# Antibody mutations against a probable RNA 2-phosphotransferase

The target was a probable RNA 2-phosphotransferase from Pirellulaceae: MIPLTNHPATEKPPVFRLGGMNKRLTRISKYLTFILRHAPQSIGLNLDADGFASVDELVSNANASGKSITVEQVHQVVAGHETPMFALSDDGQRIQAL

The starting antibody Fv, numbered sequentially along each chain, was: VH: EVQLVESGGGLVKPGGSLKLSCTASGFTFSKDDMSWVRQTPEKRLEWVAFISKDGSKKYYPDTVKGRFTISRDNAENTLYLQMSSLKSEDTAIYYCARVLYNLFDYWGLGTTLTVSS VL: DIQMTQSPSSLSASLGGRVTITCKASQDIDDNLAWYQHKPGKGPRLLIHYTDLLDPGIPSRFSGSGSGRDYSFSISNLEPEDVATYYCLQTNDGYSFGAGTKLELK

A model of the two together, with the target as the first chain:
């Protein structure tokens, strides 16, 4: 099979879409990505050497800064991506952005 | 303290070639997609090129496709833009930018390319 | 390609005042709209993404709103450091910047 050079979005970077998520979860996903990858210190969050943070601390510190996020919504965001954007620790208590 | 430092700009005649470099520090370069964006003399911002973190995917607008090639060296924390068949409309300040969730979250100070007879 | 029509091209306003800048997309961009500040001799600075999400560290006097094709950006309590050119960016389908709005103080 000869691959074609015309993949979806051949002229442009692919749009990052959250399959099956509503706009509220999309907003939370973008927020979490920017906190974990861009500026965790903006909400007083410390990452470990592998880039993990406590989910409870993330939610608590985000809400102290004016957000309205629940642990359940964080888990929904992690599970909702067709292409993984986040990983949870085995016990589900810590999160990293991939 | 993310830093992106562009270099390699200069004066080139139409039809000429030039290679820009961008050295990155303050983050793990190999984990992030990167882009070039330019500002024209008319102060318009234009996206120029995108490269995925592992270098396997590259995208360009039609205005530069076939003339510009983005590349990266993850061992040297360096992004490149090879430009050929340069035109006067390529005159601009060229910025190196880190891509996060399809957005340019950190930018360098830019390097100036002038294409003039 | 998605065209972004940014208005106005320039603004003059007083310290402590409020300004609003608009961007209209040629098609629905599904809230994938960011705002940048650009000062001469520096790289652009991300202020807002996804319509109204403030980038960490950006003062709350910057705000964004909108949906569909129509988006707005506002600065309240204008300060001298707000003198800059402001750009919208859509990321729904490739990258398209607005033409910019130059903000000056009276």
């Amino acid at each position: 099979m000869i691959p074609l050079t015309n993949h979806p979005a051949t002229e442009k970077p692919p749009v990052f879409r959250l399959g099956g998520m509503n706009k509220r979860l999309t907003r939370i996903s973008k927020y979490l990505t920017f906190i974990l990858r861009h500026a965790p210190q903006s909400i007083g969050l410390n990452l470990d050497a592998d880039g993990f943070a406590s989910v409870d601390e993330l939610v608590s510190n985000a809400n102290a800064s004016g957000k309205s996020i629940t642990v359940e919504q964080v888990h929904q965001v992690v599970a909702g991506h067709e292409t993984p954007m986040f990983a949870l620790s085995d016990d589900g208590q810590r999160i990293q952005a991939l | 303290e993310v830093q992106l430092v562009e270099s390699g700009g200069g004066l080139v005649k139409p039809g000429g070639s030039l290679k820009l470099s961008c050295t990155a520090s303050g983050f793990t370069f190999s984990k992030d997609d990167m882009s070039w964006v330019r500002q024209t003399p008319e102060k318009r911002l234009e996206w120029v090129a995108f490269i995925s973190k592992d270098g396997s995917k590259k995208y360009y607008p039609d205005t530069v496709k076939g003339r510009f090639t983005i590349s990266r060296d993850n061992a040297e924390n360096t992004l490149y833009l090879q430009m050929s068949s340069l035109k006067s409309e390529d005159t601009a300040i060229y910025y190196c930018a880190r891509v996060l969730y399809n957005l340019f979250d950190y930018w360098g100070l830019g390097t100036t390319l002038t294409v003039s007879s | 390609d998605i065209q972004m029509t940014q208005s106005p091209s320039s603004l003059s306003a007083s310290l402590g005042g409020r300004v609003t800048i608009t961007c209209k997309a040629s098609q629905d961009i599904d809230d994938n709209l960011a705002w940048y500040q650009h000062k001469p001799g520096k790289g652009p600075r991300l202020l807002i993404h996804y319509t109204d999400l403030l980038d960490p560290g950006i003062p709350s006097r910057f705000s964004g709103s909108g949906s569909g094709r129509d988006y707005s950006f506002s600065i309240s309590n204008l300060e001298p450091e707000d003198v800059a050119t402001y750009y919208c960016l859509q990321t729904n389908d490739g990258y398209s910047f607005g033409a910019g709005t130059k903000l000056e103080l009276k």

All structures and binding outcomes here came from computational prediction, not from experiment.

## 1. Heavy R98Q + light D55S

Heavy R98 in CDR-H3 grazed target R37 and H38, and light D55 in CDR-L2 hydrogen-bonded to H38. The candidate was predicted to bind more tightly than the starting design and became the incumbent. Q98 made no lasting contact and S55 only brushed H38, but heavy D105 gained contact with target F34, and heavy Y106 bonded to the H38 backbone. The benefit may have been indirect, letting CDR-H3 settle against this helix.

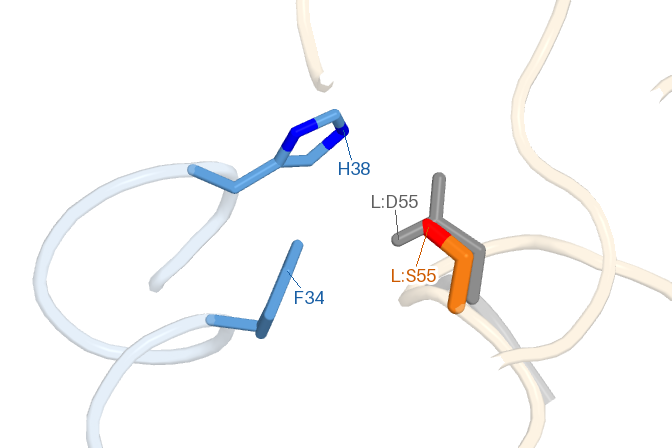
Light D55S beside target F34 and H38, with the old side chain gray, the new one orange and target residues blue. Here and below, any dashes link polar atoms that lie close in one sampled model; the discussion ignores those that don't recur across predictions.

## 2. Heavy Q98R + heavy N102W + light T51A

Heavy N102 bonded to the backbone of target P14 and touched F16, while heavy Q98 and light T51 had no consistent contact. The combination was predicted to be severely damaging. W102 lay against target P13, P14 and F16 without the bond, R98 bonded to H38, and A51 stayed clear. Heavy L103 lost target F34 and heavy Y101 lost packing with S29, suggesting that the bulkier residues disturbed CDR-H3.

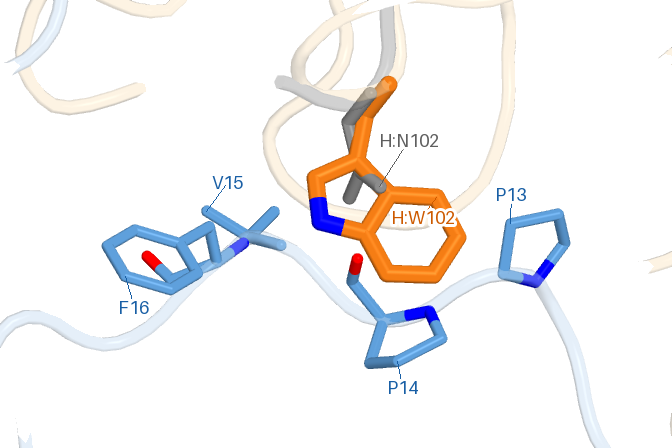
Heavy N102W near target P13 to F16.

## 3. Light Y50K + light T91E

Light Y50 rested against target T26, R27 and K30, and light T91 skimmed V15. Predicted binding was far weaker, with no reliable pose. Lysine probably suited this basic helix poorly, replacing a broad ring with another positive charge, though E91 may also have contributed.

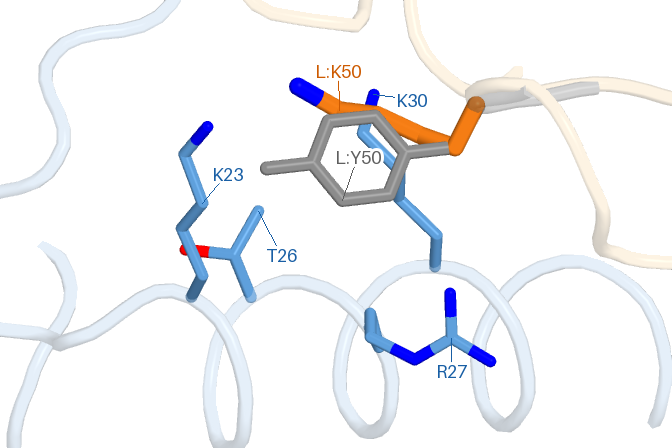
Light Y50K, overlaid on the incumbent's pose, near target T26, R27 and K30.

## 4. Heavy Y59R + light H49M + light G94L

Heavy Y59 covered target K12 to P14, light framework H49 touched K30 and F34, and light G94 grazed K12 and P13. These mutations were predicted to be highly damaging, and the complex could not be placed with confidence. Losing the rings or crowding the glycine site could each have been responsible.

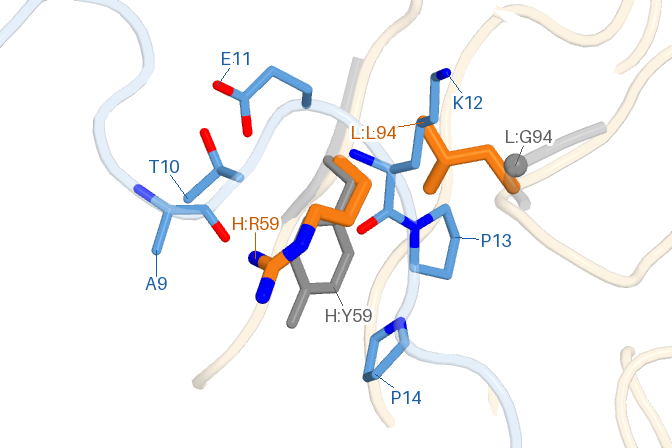
Heavy Y59R + light G94L, overlaid on the incumbent's pose, along target A9 to P14.

## 5. Heavy L100I + heavy Y106K

Heavy L100 nestled among target T33, F34 and R37, while heavy Y106 bonded to both the side chain and backbone of H38. The candidate was predicted to bind more weakly. I100 touched F34 and H38 instead, and K106 had no stable contact. Giving up the hold on H38 was a likely cost, and isoleucine's earlier branch may have fitted less well.

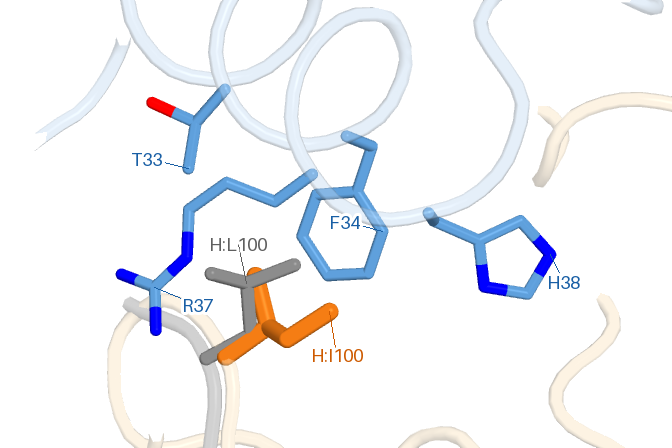
Heavy L100I among target T33, F34, R37 and H38.

## 6. Heavy L103I + light D31N

Heavy L103 leaned on target F34, and light D31 formed a salt bridge with K23. The pair was predicted to be tolerated, with essentially unchanged binding, and the incumbent stayed. I103 scarcely reached F34, and heavy N102 lost its bond to target P14. N31 still hydrogen-bonded to K23, which may have softened the loss of charge.

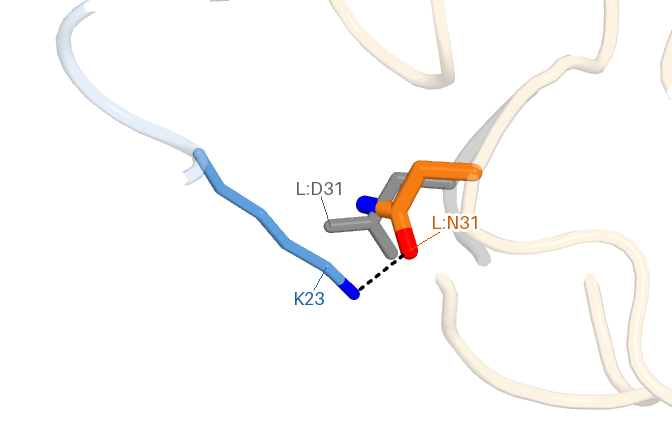
Light D31N beside target K23.

## 7. Light P56Y + light G94S

Light P56 sat against target F34, I35, H38 and A39, whereas light G94 lay at the fringe of K12 and P13. Weaker binding was predicted. S94 gained contact with K12, but Y56 lost I35, and heavy Y106 lost its bond to the H38 backbone. Compact proline may have fitted this patch better than a large ring.

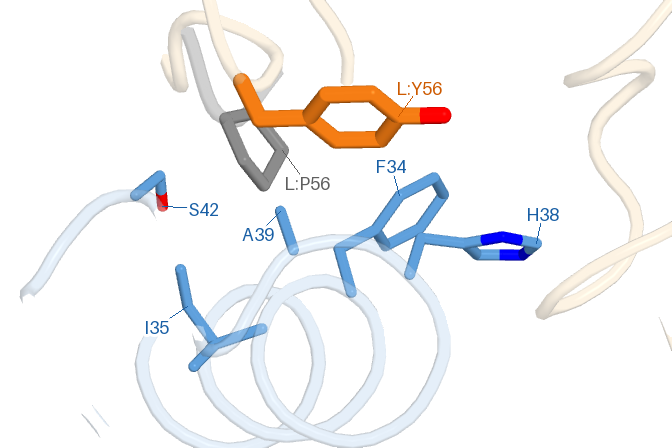
Light P56Y near target F34, I35, H38 and A39.

## 8. Heavy F50R + heavy Y106R + light D93S

Heavy F50 touched target P13, heavy Y106 held H38, and light D93 paired with K12. This set was predicted to be advantageous and became the new incumbent. R50 lay against F16, R106 kept the packing and backbone bond at H38, and S93 brushed P13 and P14. Light D93 and D1 no longer bridged to K12, but heavy K31 reached target A97 and L98, despite nearing the like-charged R37. A reseating of the target's N-terminal loop around F16 may have helped, though no mutation could be credited alone.

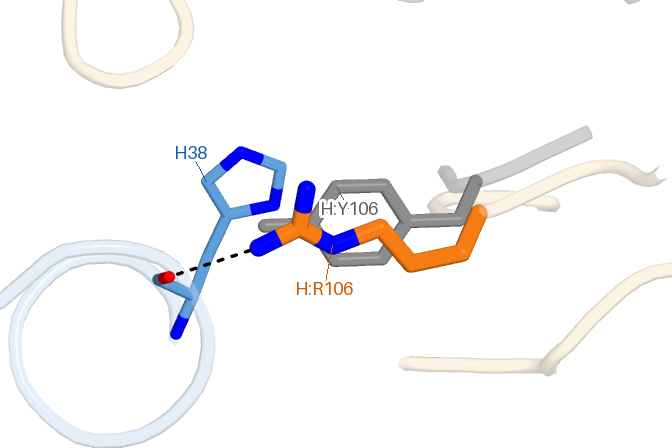
Heavy Y106R beside target H38.

## 9. Light D31N + light P56Y

Light D31 still paired with target K23, and light P56 still met F34, I35, H38 and A39. The candidate was predicted to bind much more weakly and gave no trustworthy pose. D31N had been tolerated in candidate 6, whereas P56Y had accompanied a decline in candidate 7. Tyrosine was therefore the likelier culprit, although the background had changed.

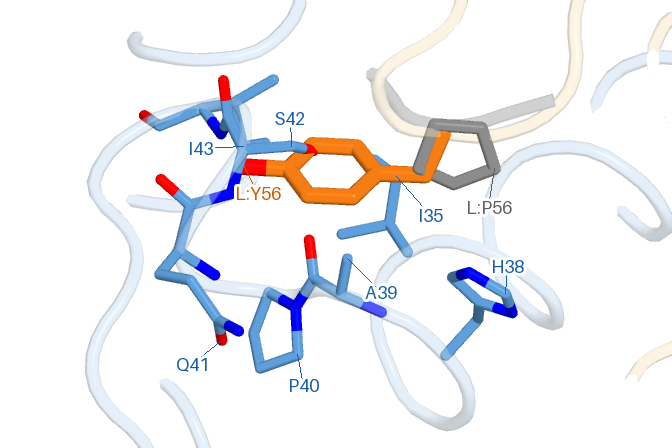
Light P56Y, overlaid on the incumbent's pose, near target I35, H38 and A39.

## 10. Heavy K31D + light D30E + light N32L

Heavy K31 bonded to the backbone of target A97 and touched L98, close to R37. Light D30 bridged to K23, and light N32 grazed K30. Heavy damage to binding was predicted, and the pose was uncertain. Aspartate might have complemented R37, but any such gain was perhaps outweighed by lost lysine contacts or by the CDR-L1 changes.

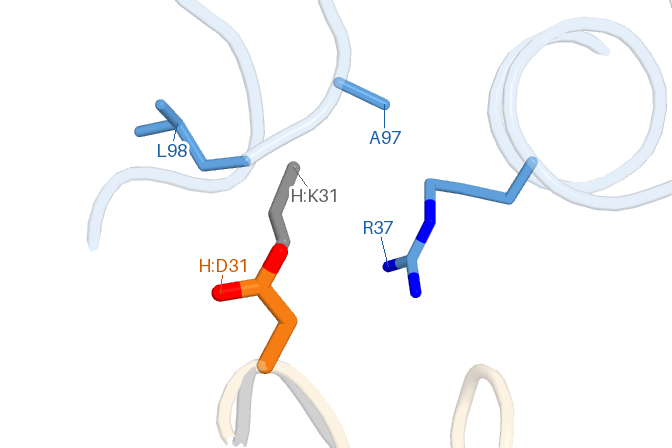
Heavy K31D, overlaid on the incumbent's pose, near target R37, A97 and L98.

## 11. Heavy Y59F + light D52L

Heavy Y59 now lay against target P14 and F16, and light D52 formed a salt bridge with R27. The mutations were predicted to weaken binding sharply, leaving no dependable pose. Leucine could not pair with arginine, a plausible cause, but the missing tyrosine hydroxyl may have mattered too.

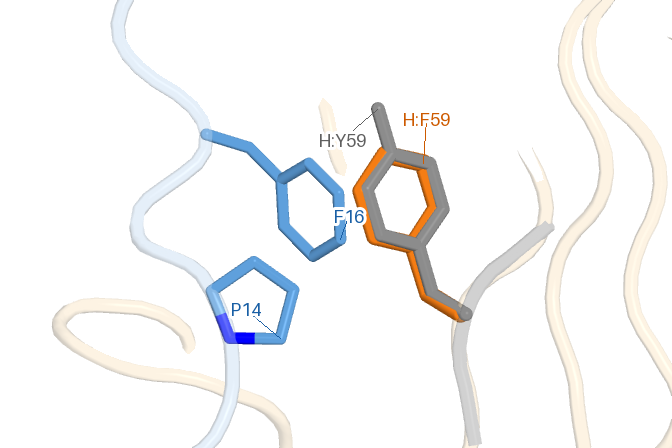
Heavy Y59F, overlaid on the incumbent's pose, beside target P14 and F16.

## 12. Heavy R106Q + light N92Y + light Y95M

Heavy R106 held target H38, light N92 skimmed V15, and light Y95 rested on F16. Much weaker binding was predicted. Q106 bonded to the H38 side chain instead of its backbone, and M95 made no persistent contact. Y92 gained packing and a backbone bond with target R17, apparently too little to offset the losses at F16 and H38.

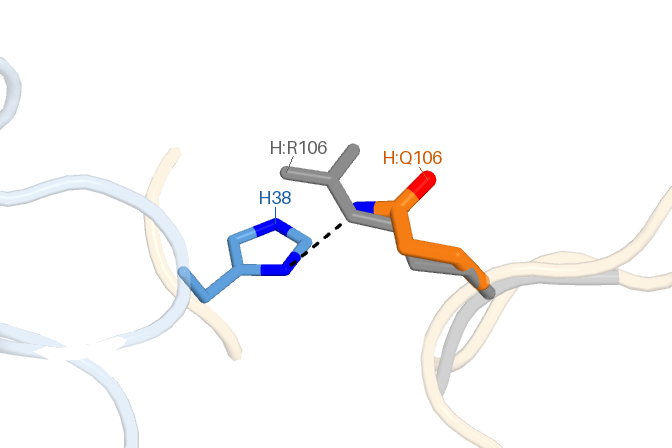
Heavy R106Q beside target H38.

## 13. Heavy Y59N + light P56G

Heavy Y59 covered target P14 and F16, and light P56 occupied the patch around I35. This pair was predicted to be very damaging, with no convincing pose. Both replacements removed nonpolar surface, and glycine may also have loosened the end of CDR-L2.

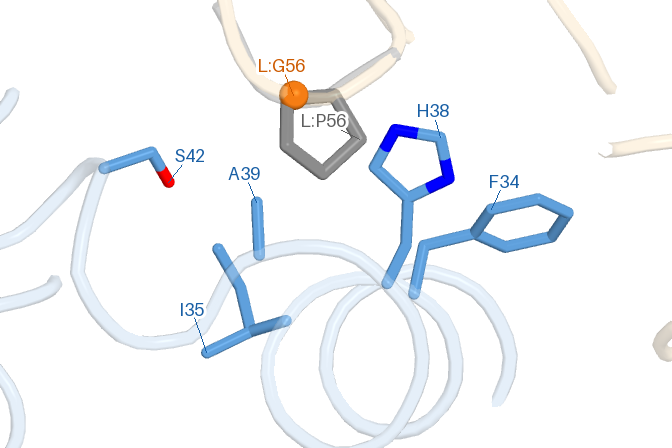
Light P56G, overlaid on the incumbent's pose, near target F34, I35, H38 and A39.

## 14. Heavy D105Y + light D30P + light Y50F

Heavy D105 touched target F34 and bonded to H38, light D30 paired with K23, and light Y50 spanned T26, R27 and K30. The candidate was predicted to bind far more weakly. The pose shifted, and heavy K31 left target A97 and L98. Y105 and F50 kept their predecessors' packing, but Y105 lacked the H38 bond and P30 lacked the salt bridge. Those polar links may have helped fix the orientation.

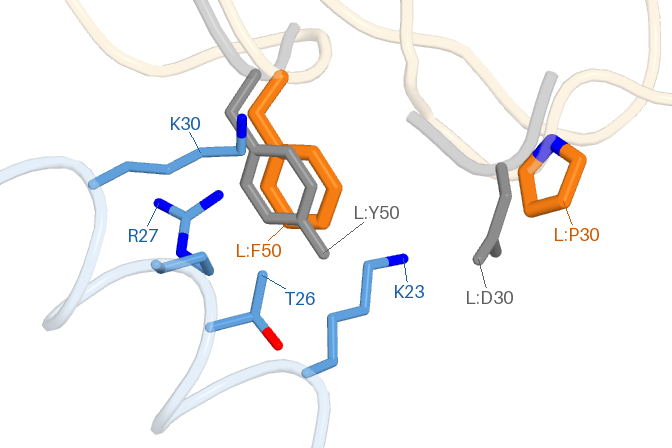
Light Y50F + light D30P near target K23, T26, R27 and K30.

## 15. Light Y50A + light S93E

Light Y50 lay along target T26, R27 and K30, while light S93 only brushed P13 and P14. Predicted binding fell steeply, and no pose was well supported. Alanine probably left a gap against the helix, though the effect of E93 could not be separated.

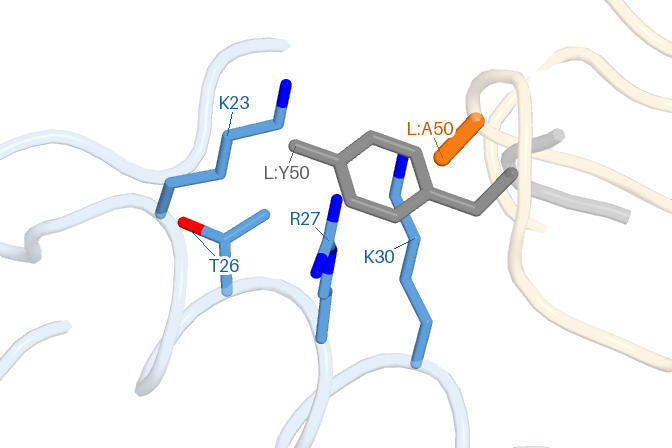
Light Y50A near target T26, R27 and K30.

## 16. Heavy L100Q + heavy R106K

Heavy L100 contacted target T33, F34 and R37, and heavy R106 bonded to the H38 backbone. The mutations were predicted to be strongly damaging, and the binding mode was unresolved. Polar glutamine likely suited F34 poorly. Lysine had also failed to hold H38 in candidate 5, suggesting that positive charge alone was insufficient.

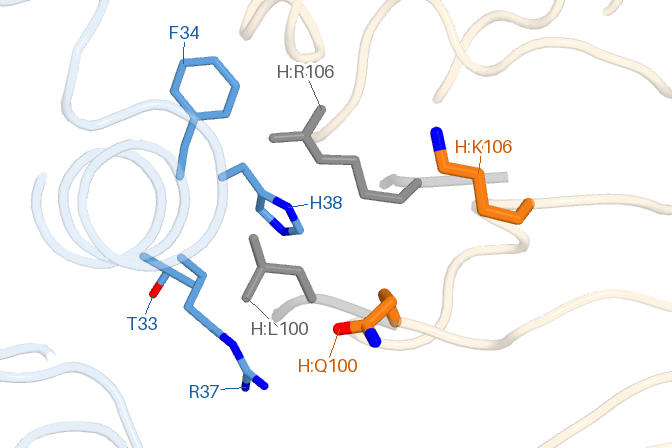
Heavy L100Q + heavy R106K among target T33, F34, R37 and H38.

## 17. Light D30E + light Y50W

Light D30 bridged to target K23, and light Y50 lay against the same helix. Despite retaining an acid and an aromatic ring, the candidate was predicted to bind much more weakly, without a credible pose. Both replacements were larger, so fit may have mattered, but no contacts were available to explain the result.

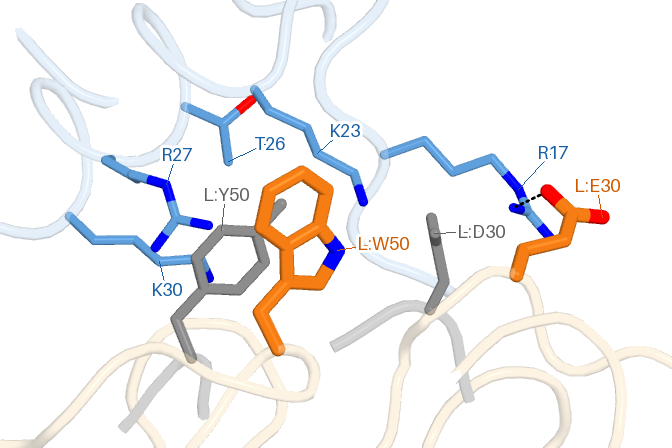
Light Y50W + light D30E, overlaid on the incumbent's pose, near target K23, T26, R27 and K30.

## What the predictions favored

The best design was candidate 8, carrying heavy R98Q + heavy F50R + heavy Y106R + light D55S + light D93S. It was predicted to bind far more tightly than the starting design, with a confidently modelled interface.

Its sequence was: VH: EVQLVESGGGLVKPGGSLKLSCTASGFTFSKDDMSWVRQTPEKRLEWVARISKDGSKKYYPDTVKGRFTISRDNAENTLYLQMSSLKSEDTAIYYCAQVLYNLFDRWGLGTTLTVSS VL: DIQMTQSPSSLSASLGGRVTITCKASQDIDDNLAWYQHKPGKGPRLLIHYTDLLSPGIPSRFSGSGSGRDYSFSISNLEPEDVATYYCLQTNSGYSFGAGTKLELK

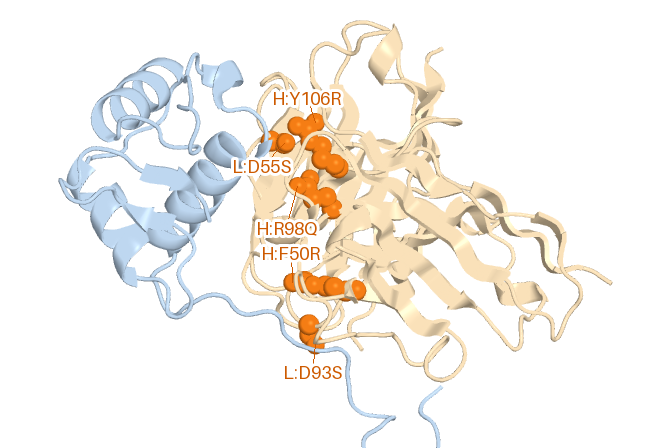
The final complex, with the target pale blue, the antibody pale orange and the side chains changed from the start as orange spheres.

The predictions favored nonpolar contact around target F34, supplied by heavy L100 and L103 and light L46, H49 and compact P56. Target H38 suited hydrogen-bonding partners, heavy D105 for its side chain and heavy R106 for its backbone. The basic helical face suited aspartates: light D30 and D31 at K23, light D52 at R27 and heavy D32 at R37. Tyrosines, light Y50 and heavy Y101, lay against target K30 and its neighbors. Target F16 was enclosed by heavy R50, Y59 and N102 and light Y95, whereas salt bridges to K12 were dispensable.

Because mutations always came in groups, the warnings remained tentative. The predictions disfavored every candidate that replaced light D30, Y50 or P56, or heavy Y59 or L100, even conservatively. They also argued against lysine or glutamine at heavy 106, and against trading the hydrogen bonds of heavy N102 or D105 for aromatic bulk.